# Fitting a minibinder to a histidine-rich helical face

This site asked a binder to cover greasy side chains while accommodating the polar groups among them. The target was an FCD domain-containing protein from Hyphomicrobiales, possibly a single domain of it. Its helical face set leucines and alanines beside glutamates and many histidines, whose rings can either form hydrogen bonds or lie against nonpolar neighbors.

Target sequence: MQLRHLREAERHVAEGERHIADQEERIAVMDRAGHETQLALELLATYQTALASHIAHRDLIIYEISRRS

Starting binder, 93 residues: SEEEEEEEEEIEELIKSDDPDVAAAAKALKKASKLINSTPSKKINSKRKEIKKALKELFKHLSKVKDIEAKEELLSLIFKLLPKLSDKIPANQ

This is the structural model for those sequences.
Amino acid sequence: MQLRHLREAERHVAEGERHIADQEERIAVMDRAGHETQLALELLATYQTALASHIAHRDLIIYEISRRS
Amino acid sequence: SEEEEEEEEEIEELIKSDDPDVAAAAKALKKASKLINSTPSKKINSKRKEIKKALKELFKHLSKVKDIEAKEELLSLIFKLLPKLSDKIPANQ
Repeated sequence: MQLRHLREAERHVAEGERHIADQEERIAVMDRAGHETQLALELLATYQTALASHIAHRDLIIYEISRRS
Repeated sequence: SEEEEEEEEEIEELIKSDDPDVAAAAKALKKASKLINSTPSKKINSKRKEIKKALKELFKHLSKVKDIEAKEELLSLIFKLLPKLSDKIPANQ
């Protein structure tokens, strides 16, 4: 059912936000330690792309629910 | 691990999809997963460009997927893959 998919999509959006926050903290630690951060920054950008994809997916589910009512 | 075996099985089922966009995204996900899983932490930075290319290809194919349930599964698998890459990048050493 669409409501179950909506709840799952919302959980994934929240998970994505947590991943980004964690990755930002890791990058700050690496930068203070003088470590190479290029791959970590690319991973952060990848998390941001994945989060945007989850948000679009959630929004499509919301649209589908609204259209049917 | 048991979790990794389940993820591989999910990817293989998606590769078998009759939807070519789903199958292509799943194949790109498998390629990215194999690259990340097979690269030890001490070599992960040397594989940066290959990993970037594999992930870019994955999202290119993913953006074409219109099947809501398949896209949800692919997106979920991506969020299981990315922490594995993160764990291989040393944060404080």

All structures and binding effects here were computed, and none is an experimental result. The binder met the target through its third and fourth helices. Every mutation was made in the binder, and each mutant was compared with the working design, the best one up to that point.

## Asn45Leu

Asn45Leu, in helix 3, was predicted to diminish binding. The asparagine had only grazed target Leu39, whereas leucine settled against it. Pairing leucines is usually favorable, so this contact did not explain the decline. The mutation was dropped.

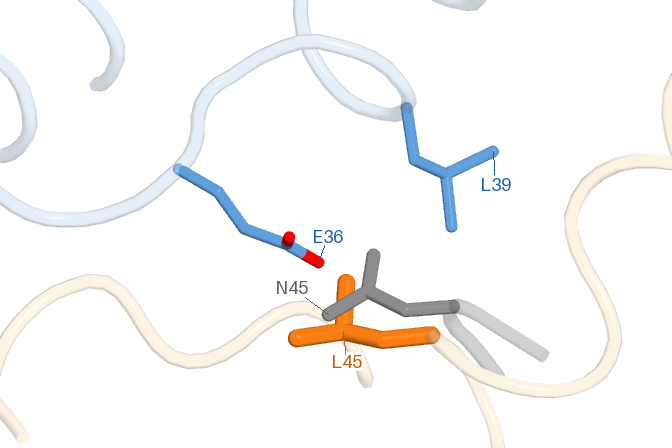
Asn45Leu near target Glu36 and Leu39, with the old side chain gray, the new one orange and target residues blue. In every panel, a dashed line is a polar contact in that particular model; the discussion ignores those that don't recur across predictions.

## Ile68Thr, Glu69Ile and Leu85Glu

With Ile68Thr, Glu69Ile and Leu85Glu together in helix 4, predicted affinity was lower. Ile68 had covered target His57 and Leu60, but threonine only brushed His57. Position 69 let go of target His5, position 85 left target Leu43, and the binder shifted. Lost nonpolar cover was a plausible cause, though no single mutation could be blamed. None was kept.

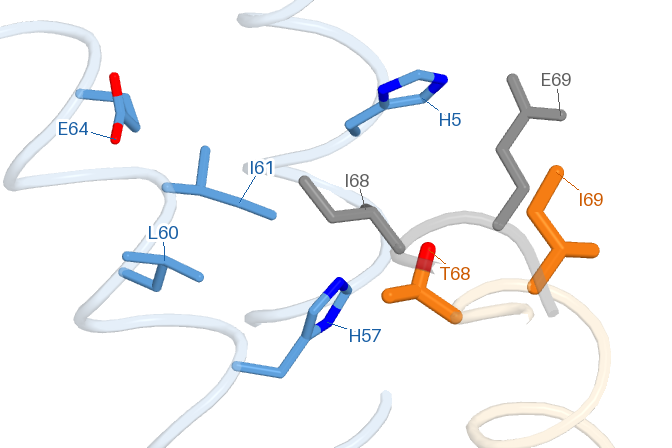
Ile68Thr and Glu69Ile beside target His5, His57 and Leu60.

## Arg48Trp

Arg48Trp, in helix 3, left predicted binding about the same. Arginine had lain along target Gln38, Leu39 and Glu42, forming a salt bridge with the glutamate. Tryptophan retained Leu39 and hydrogen-bonded to Glu42, while binder Lys52 picked up a salt bridge there, perhaps compensating. The working design kept arginine.

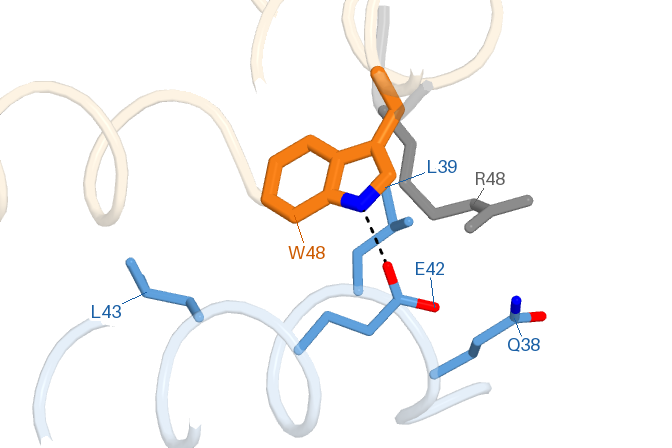
Arg48Trp among target Gln38, Leu39 and Glu42.

## Glu69Gln

Glu69Gln made no appreciable difference to predicted affinity. Glutamate, early in helix 4, had rested against target His5, and the neutral amide scarcely reached it. Neither the charge nor that contact seemed to matter much. Glutamate stayed.

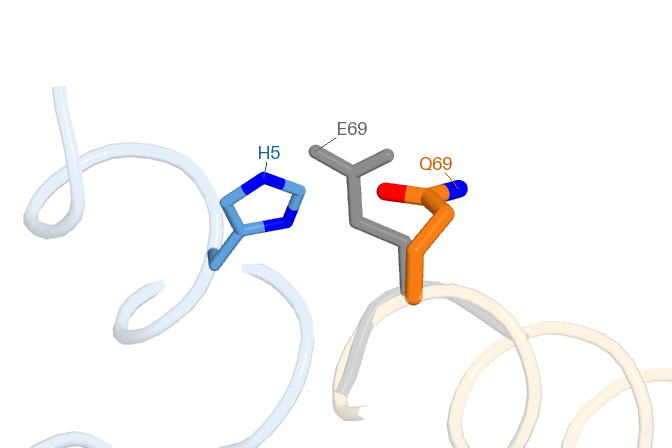
Glu69Gln next to target His5.

## Ile89Trp

Ile89Trp, late in helix 4, gave a far poorer predicted binder. Isoleucine had nestled among target Met30, Leu39 and Ala40, with its backbone hydrogen-bonded to target Arg26. Tryptophan held only Leu39, and binder Ile44, Arg48 and Leu75 also lost interactions. The indole was probably too bulky for this hollow, and it was rejected.

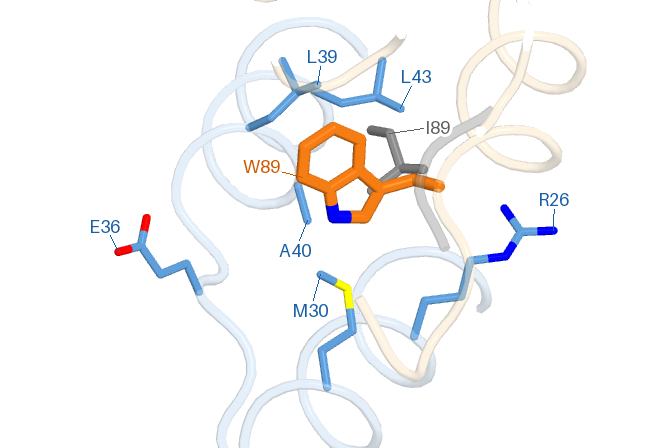
Ile89Trp with target Arg26, Met30, Leu39 and Ala40.

## Lys71Asn, Glu72Pro and Phe79Tyr

Predicted binding was far weaker with Lys71Asn, Glu72Pro and Phe79Tyr, all in helix 4. Lys71 had skimmed target His57, Glu72 had hydrogen-bonded to target His5, and Phe79 had sat among the target's histidines. The mutant could not be placed reliably, so its contacts were unknown. Proline, which lacks the backbone hydrogen a helix needs, was a suspect but was never tested alone. The set was discarded.

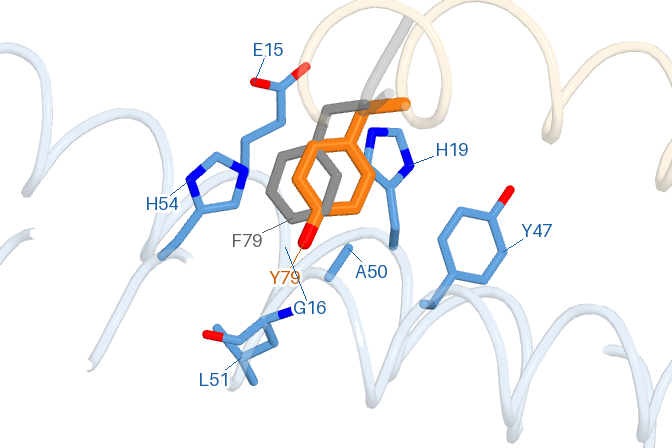
Phe79Tyr near target Glu15, His19 and His54.

## Glu72Phe

Glu72Phe was predicted to diminish binding. It removed a negative charge close to target Glu8, and the ring lay against target Glu8, His12 and His57. However, the hydrogen bond to target His5 vanished, and binder Leu75 and Phe79 each lost a histidine contact. A large ring may have crowded this polar cluster, so glutamate was retained.

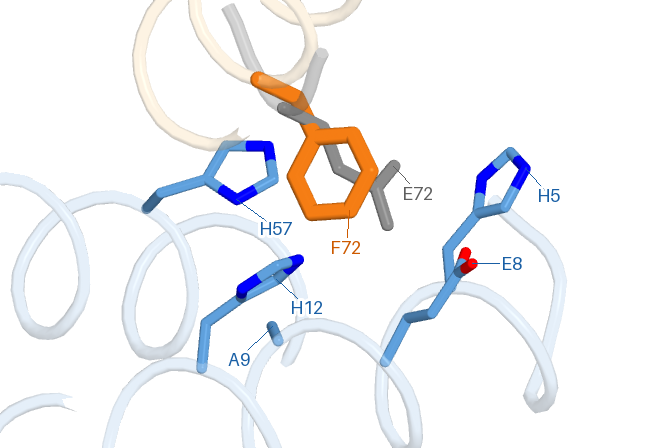
Glu72Phe among target His5, Glu8, His12 and His57.

## Leu82Val

Predicted affinity was much lower for Leu82Val, midway along helix 4. Valine reached the same target residues as leucine, Leu43, Thr46 and Tyr47, although binder Ser86 lost its hydrogen bond to target Gln23. Those contacts hardly explained so large a fall. Valine is shorter and less suited to helices, and may have filled the space poorly. Leucine remained.

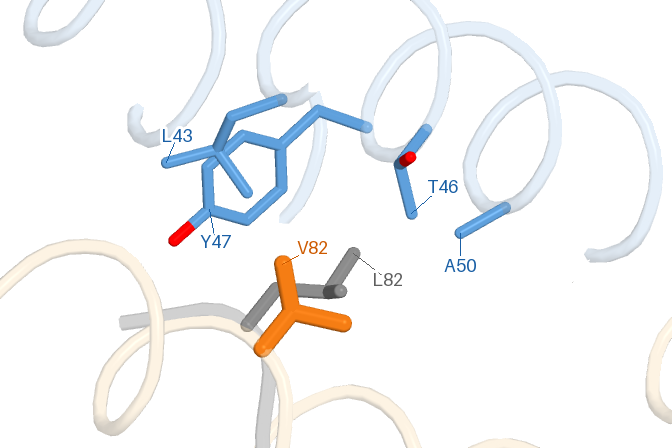
Leu82Val against target Leu43, Thr46 and Tyr47.

## Phe79Asp

Phe79Asp was predicted to boost binding. Phenylalanine had spread across target His12, Glu15, Gly16, His19, Ala50 and His54. Aspartate exchanged that broad cover for a hydrogen bond to His54. Binder Lys71 moved against target His57, while the backbone bond from binder Leu75 to His54 and the bond from binder Ser86 to target Gln23 lapsed. A small hydrogen-bond acceptor apparently suited these polar surroundings better than the ring. This mutant became the working design.

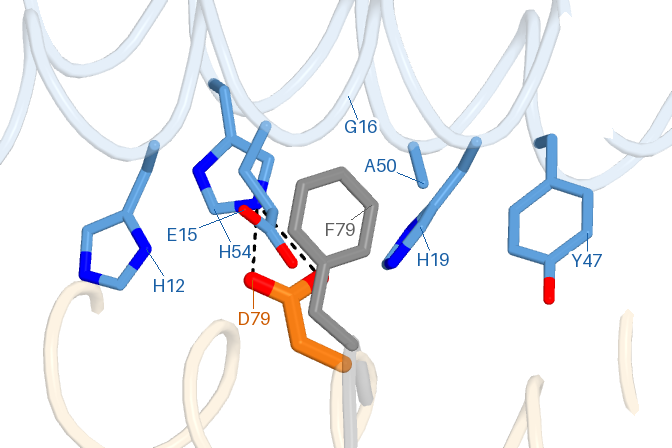
Phe79Asp with target His12, Glu15, His19 and His54.

## Phe59Ser

Phe59Ser, in helix 3, made a poorer predicted binder. The ring had covered target Thr46, Thr49 and Ala50, but serine reached only Thr49, and other helix 3 contacts rearranged. The methyl groups on this patch probably favored a broad nonpolar partner. Phenylalanine was kept.

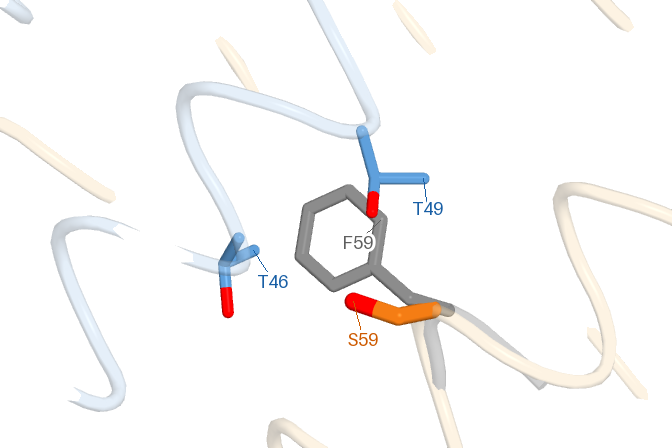
Phe59Ser near target Thr46 and Thr49, with the old binder laid onto the new pose.

## Leu55Asp, Leu82Phe and Asp87Glu

Combining Leu55Asp, Leu82Phe and Asp87Glu left predicted affinity essentially level. In helix 3, Asp55 hydrogen-bonded to target Thr46, which leucine had merely grazed. Phe82 kept target Leu43 and Thr46 but lost Tyr47, and position 87 had no lasting contact in either form. Position 82 seemed to tolerate a larger hydrophobe, though gains and losses could have cancelled. The working design was unchanged.

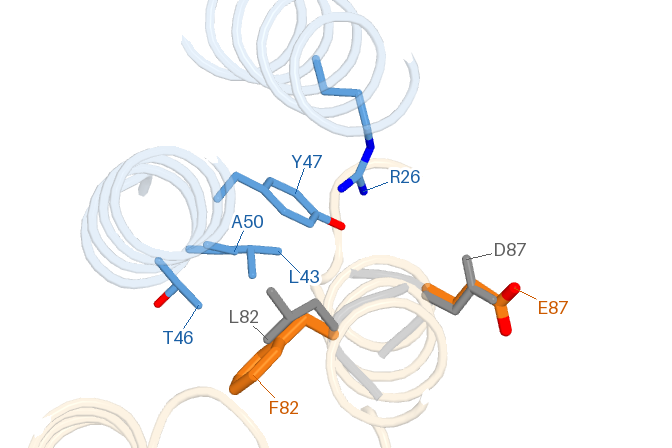
Leu82Phe and Asp87Glu with target Arg26, Leu43, Thr46 and Tyr47.

## Asn45Leu, Pro83Asn and Pro90Val

Predicted binding was stronger with Asn45Leu, Pro83Asn and Pro90Val. Position 45 traded contact with target Glu36 for Leu39. Asn83 hydrogen-bonded to target Tyr47, which proline had hardly reached, and Val90 lightly met target Arg26. Binder Leu82 gained a backbone bond to Tyr47, Ser86 regained target Gln23, and Lys52 formed a salt bridge with target Glu42.

Replacing the prolines may have let helix 4 sit better. Asn45Leu alone had been unfavorable in the starting binder, but these mutations were not separated here, so none could take the credit. All three entered the working design.

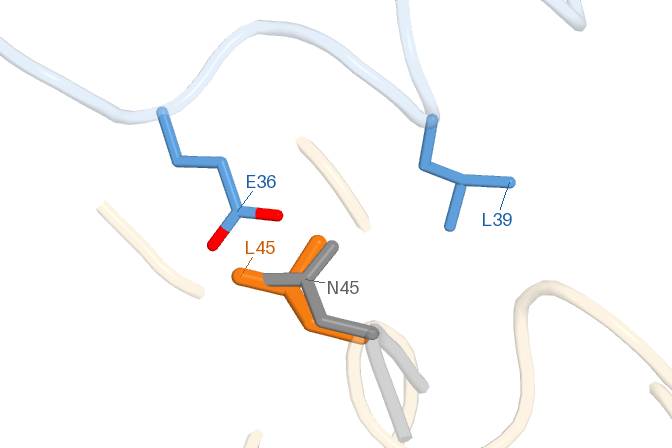
Asn45Leu beside target Glu36 and Leu39.

## Leu45Tyr

Leu45Tyr lowered predicted affinity. Tyrosine preserved leucine's contact with target Leu39 and extended to Glu36 in the adjacent target loop. The contacts offered no clear reason for the loss, and leucine stayed.

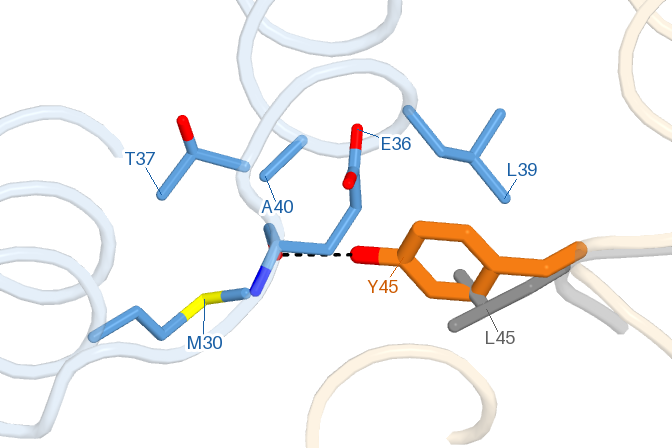
Leu45Tyr next to target Glu36 and Leu39.

## Ile68Glu, Leu75Phe and Ile89Leu

Together, Ile68Glu, Leu75Phe and Ile89Leu were predicted to diminish binding sharply. The binder adopted a different pose. Position 68 left target His5, His57 and Ile61. Position 75 moved from target Ser53, His54 and His57 to His19, Thr46, Tyr47 and Ala50, while position 89 abandoned its hollow for target His35. The original hydrophobes may have jointly held helix 4 in register, and all were retained.

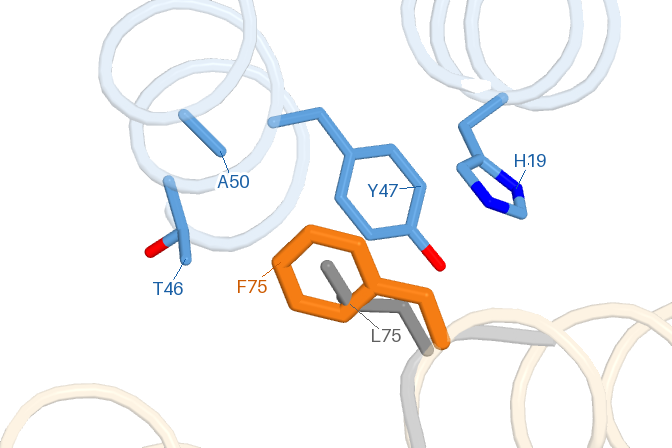
Leu75Phe near target His19, Thr46, Tyr47 and Ala50, with the old binder laid onto the new pose.

## Lys52Asn, Glu72Ser and Asn83Leu

Predicted binding held roughly steady with Lys52Asn, Glu72Ser and Asn83Leu. Asn52 replaced the salt bridge to target Glu42 with a hydrogen bond. Ser72 gave up glutamate's bonds to target His12 and His57, but also shed the repulsion from target Glu8. Leu83 exchanged the bond to target Tyr47 for contact with His19, and binder Asp87 paired with target Arg26. These trades may have balanced, and the mutant was not adopted.

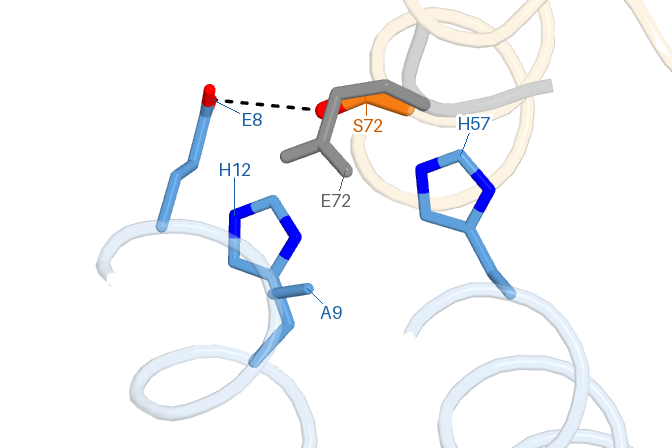
Glu72Ser among target Glu8, His12 and His57.

## Lys52Asn, Asn83Leu and Ser86Ala

Lys52Asn, Asn83Leu and Ser86Ala yielded neither a better nor a poorer predicted binder. Asn52 again hydrogen-bonded to target Glu42, and Leu83 again leaned on target His19. Alanine could not make serine's bonds to target Gln23 and Arg26, suggesting that they were dispensable in this combination. The working design stood.

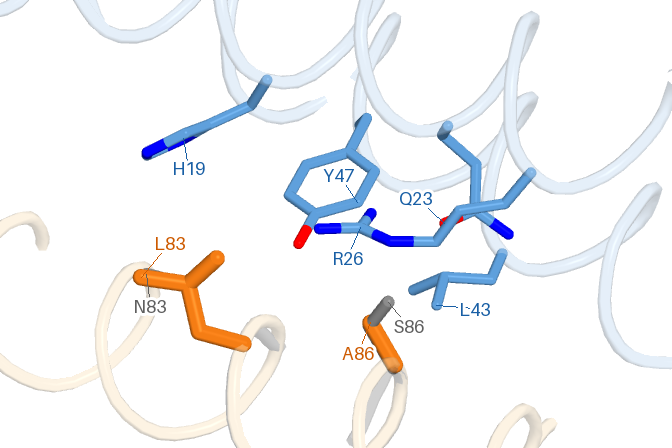
Ser86Ala and Asn83Leu with target His19, Gln23, Arg26 and Tyr47.

## The resulting design

The best design overall carried Asn45Leu, Phe79Asp, Pro83Asn and Pro90Val. Its predicted binding was far stronger than that of the starting binder, and its interface was modelled with confidence.

Final sequence: SEEEEEEEEEIEELIKSDDPDVAAAAKALKKASKLINSTPSKKILSKRKEIKKALKELFKHLSKVKDIEAKEELLSLIDKLLNKLSDKIVANQ

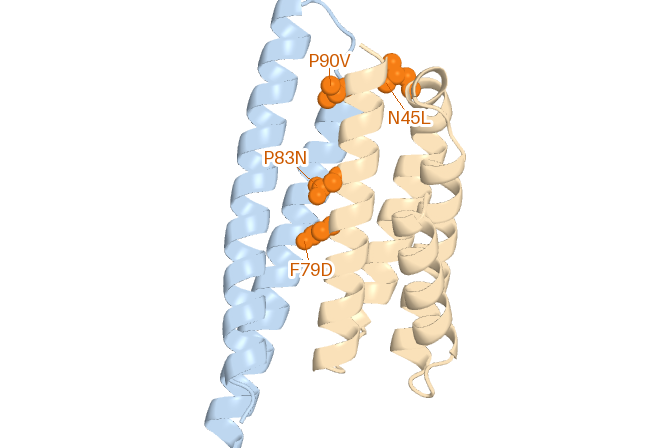
The whole final complex, with the target pale blue, the binder pale orange and side chains differing from the start as orange spheres.

## What this target wants

The predictions favored well-fitted hydrophobes on the target's nonpolar patches. Single mutations supported binder Ile89 in the hollow formed by target Met30, Leu39 and Ala40, Leu82 over target Leu43, Thr46 and Tyr47, and Phe59 over target Thr46, Thr49 and Ala50. Binder Ile68, Leu75 and Leu85 extended this strip, though they were tested only in combinations.

Among the histidines, the predictions favored polar side chains at two binder positions: aspartate at 79, bonding to target His54, and glutamate over phenylalanine at 72. Replacing the prolines at 83 and 90 was favored as a package with Leu45. Binder positions 48, 52, 69, 83 and 86 appeared more forgiving, some only in combination.

The predictions argued against tryptophan at 89, valine at 82, serine at 59, tyrosine at 45 and phenylalanine at 72 or 79, and cast suspicion on proline within helix 4. Broader contact was no guarantee of higher predicted affinity, and matching each side chain's size and polarity to its patch was the better guide.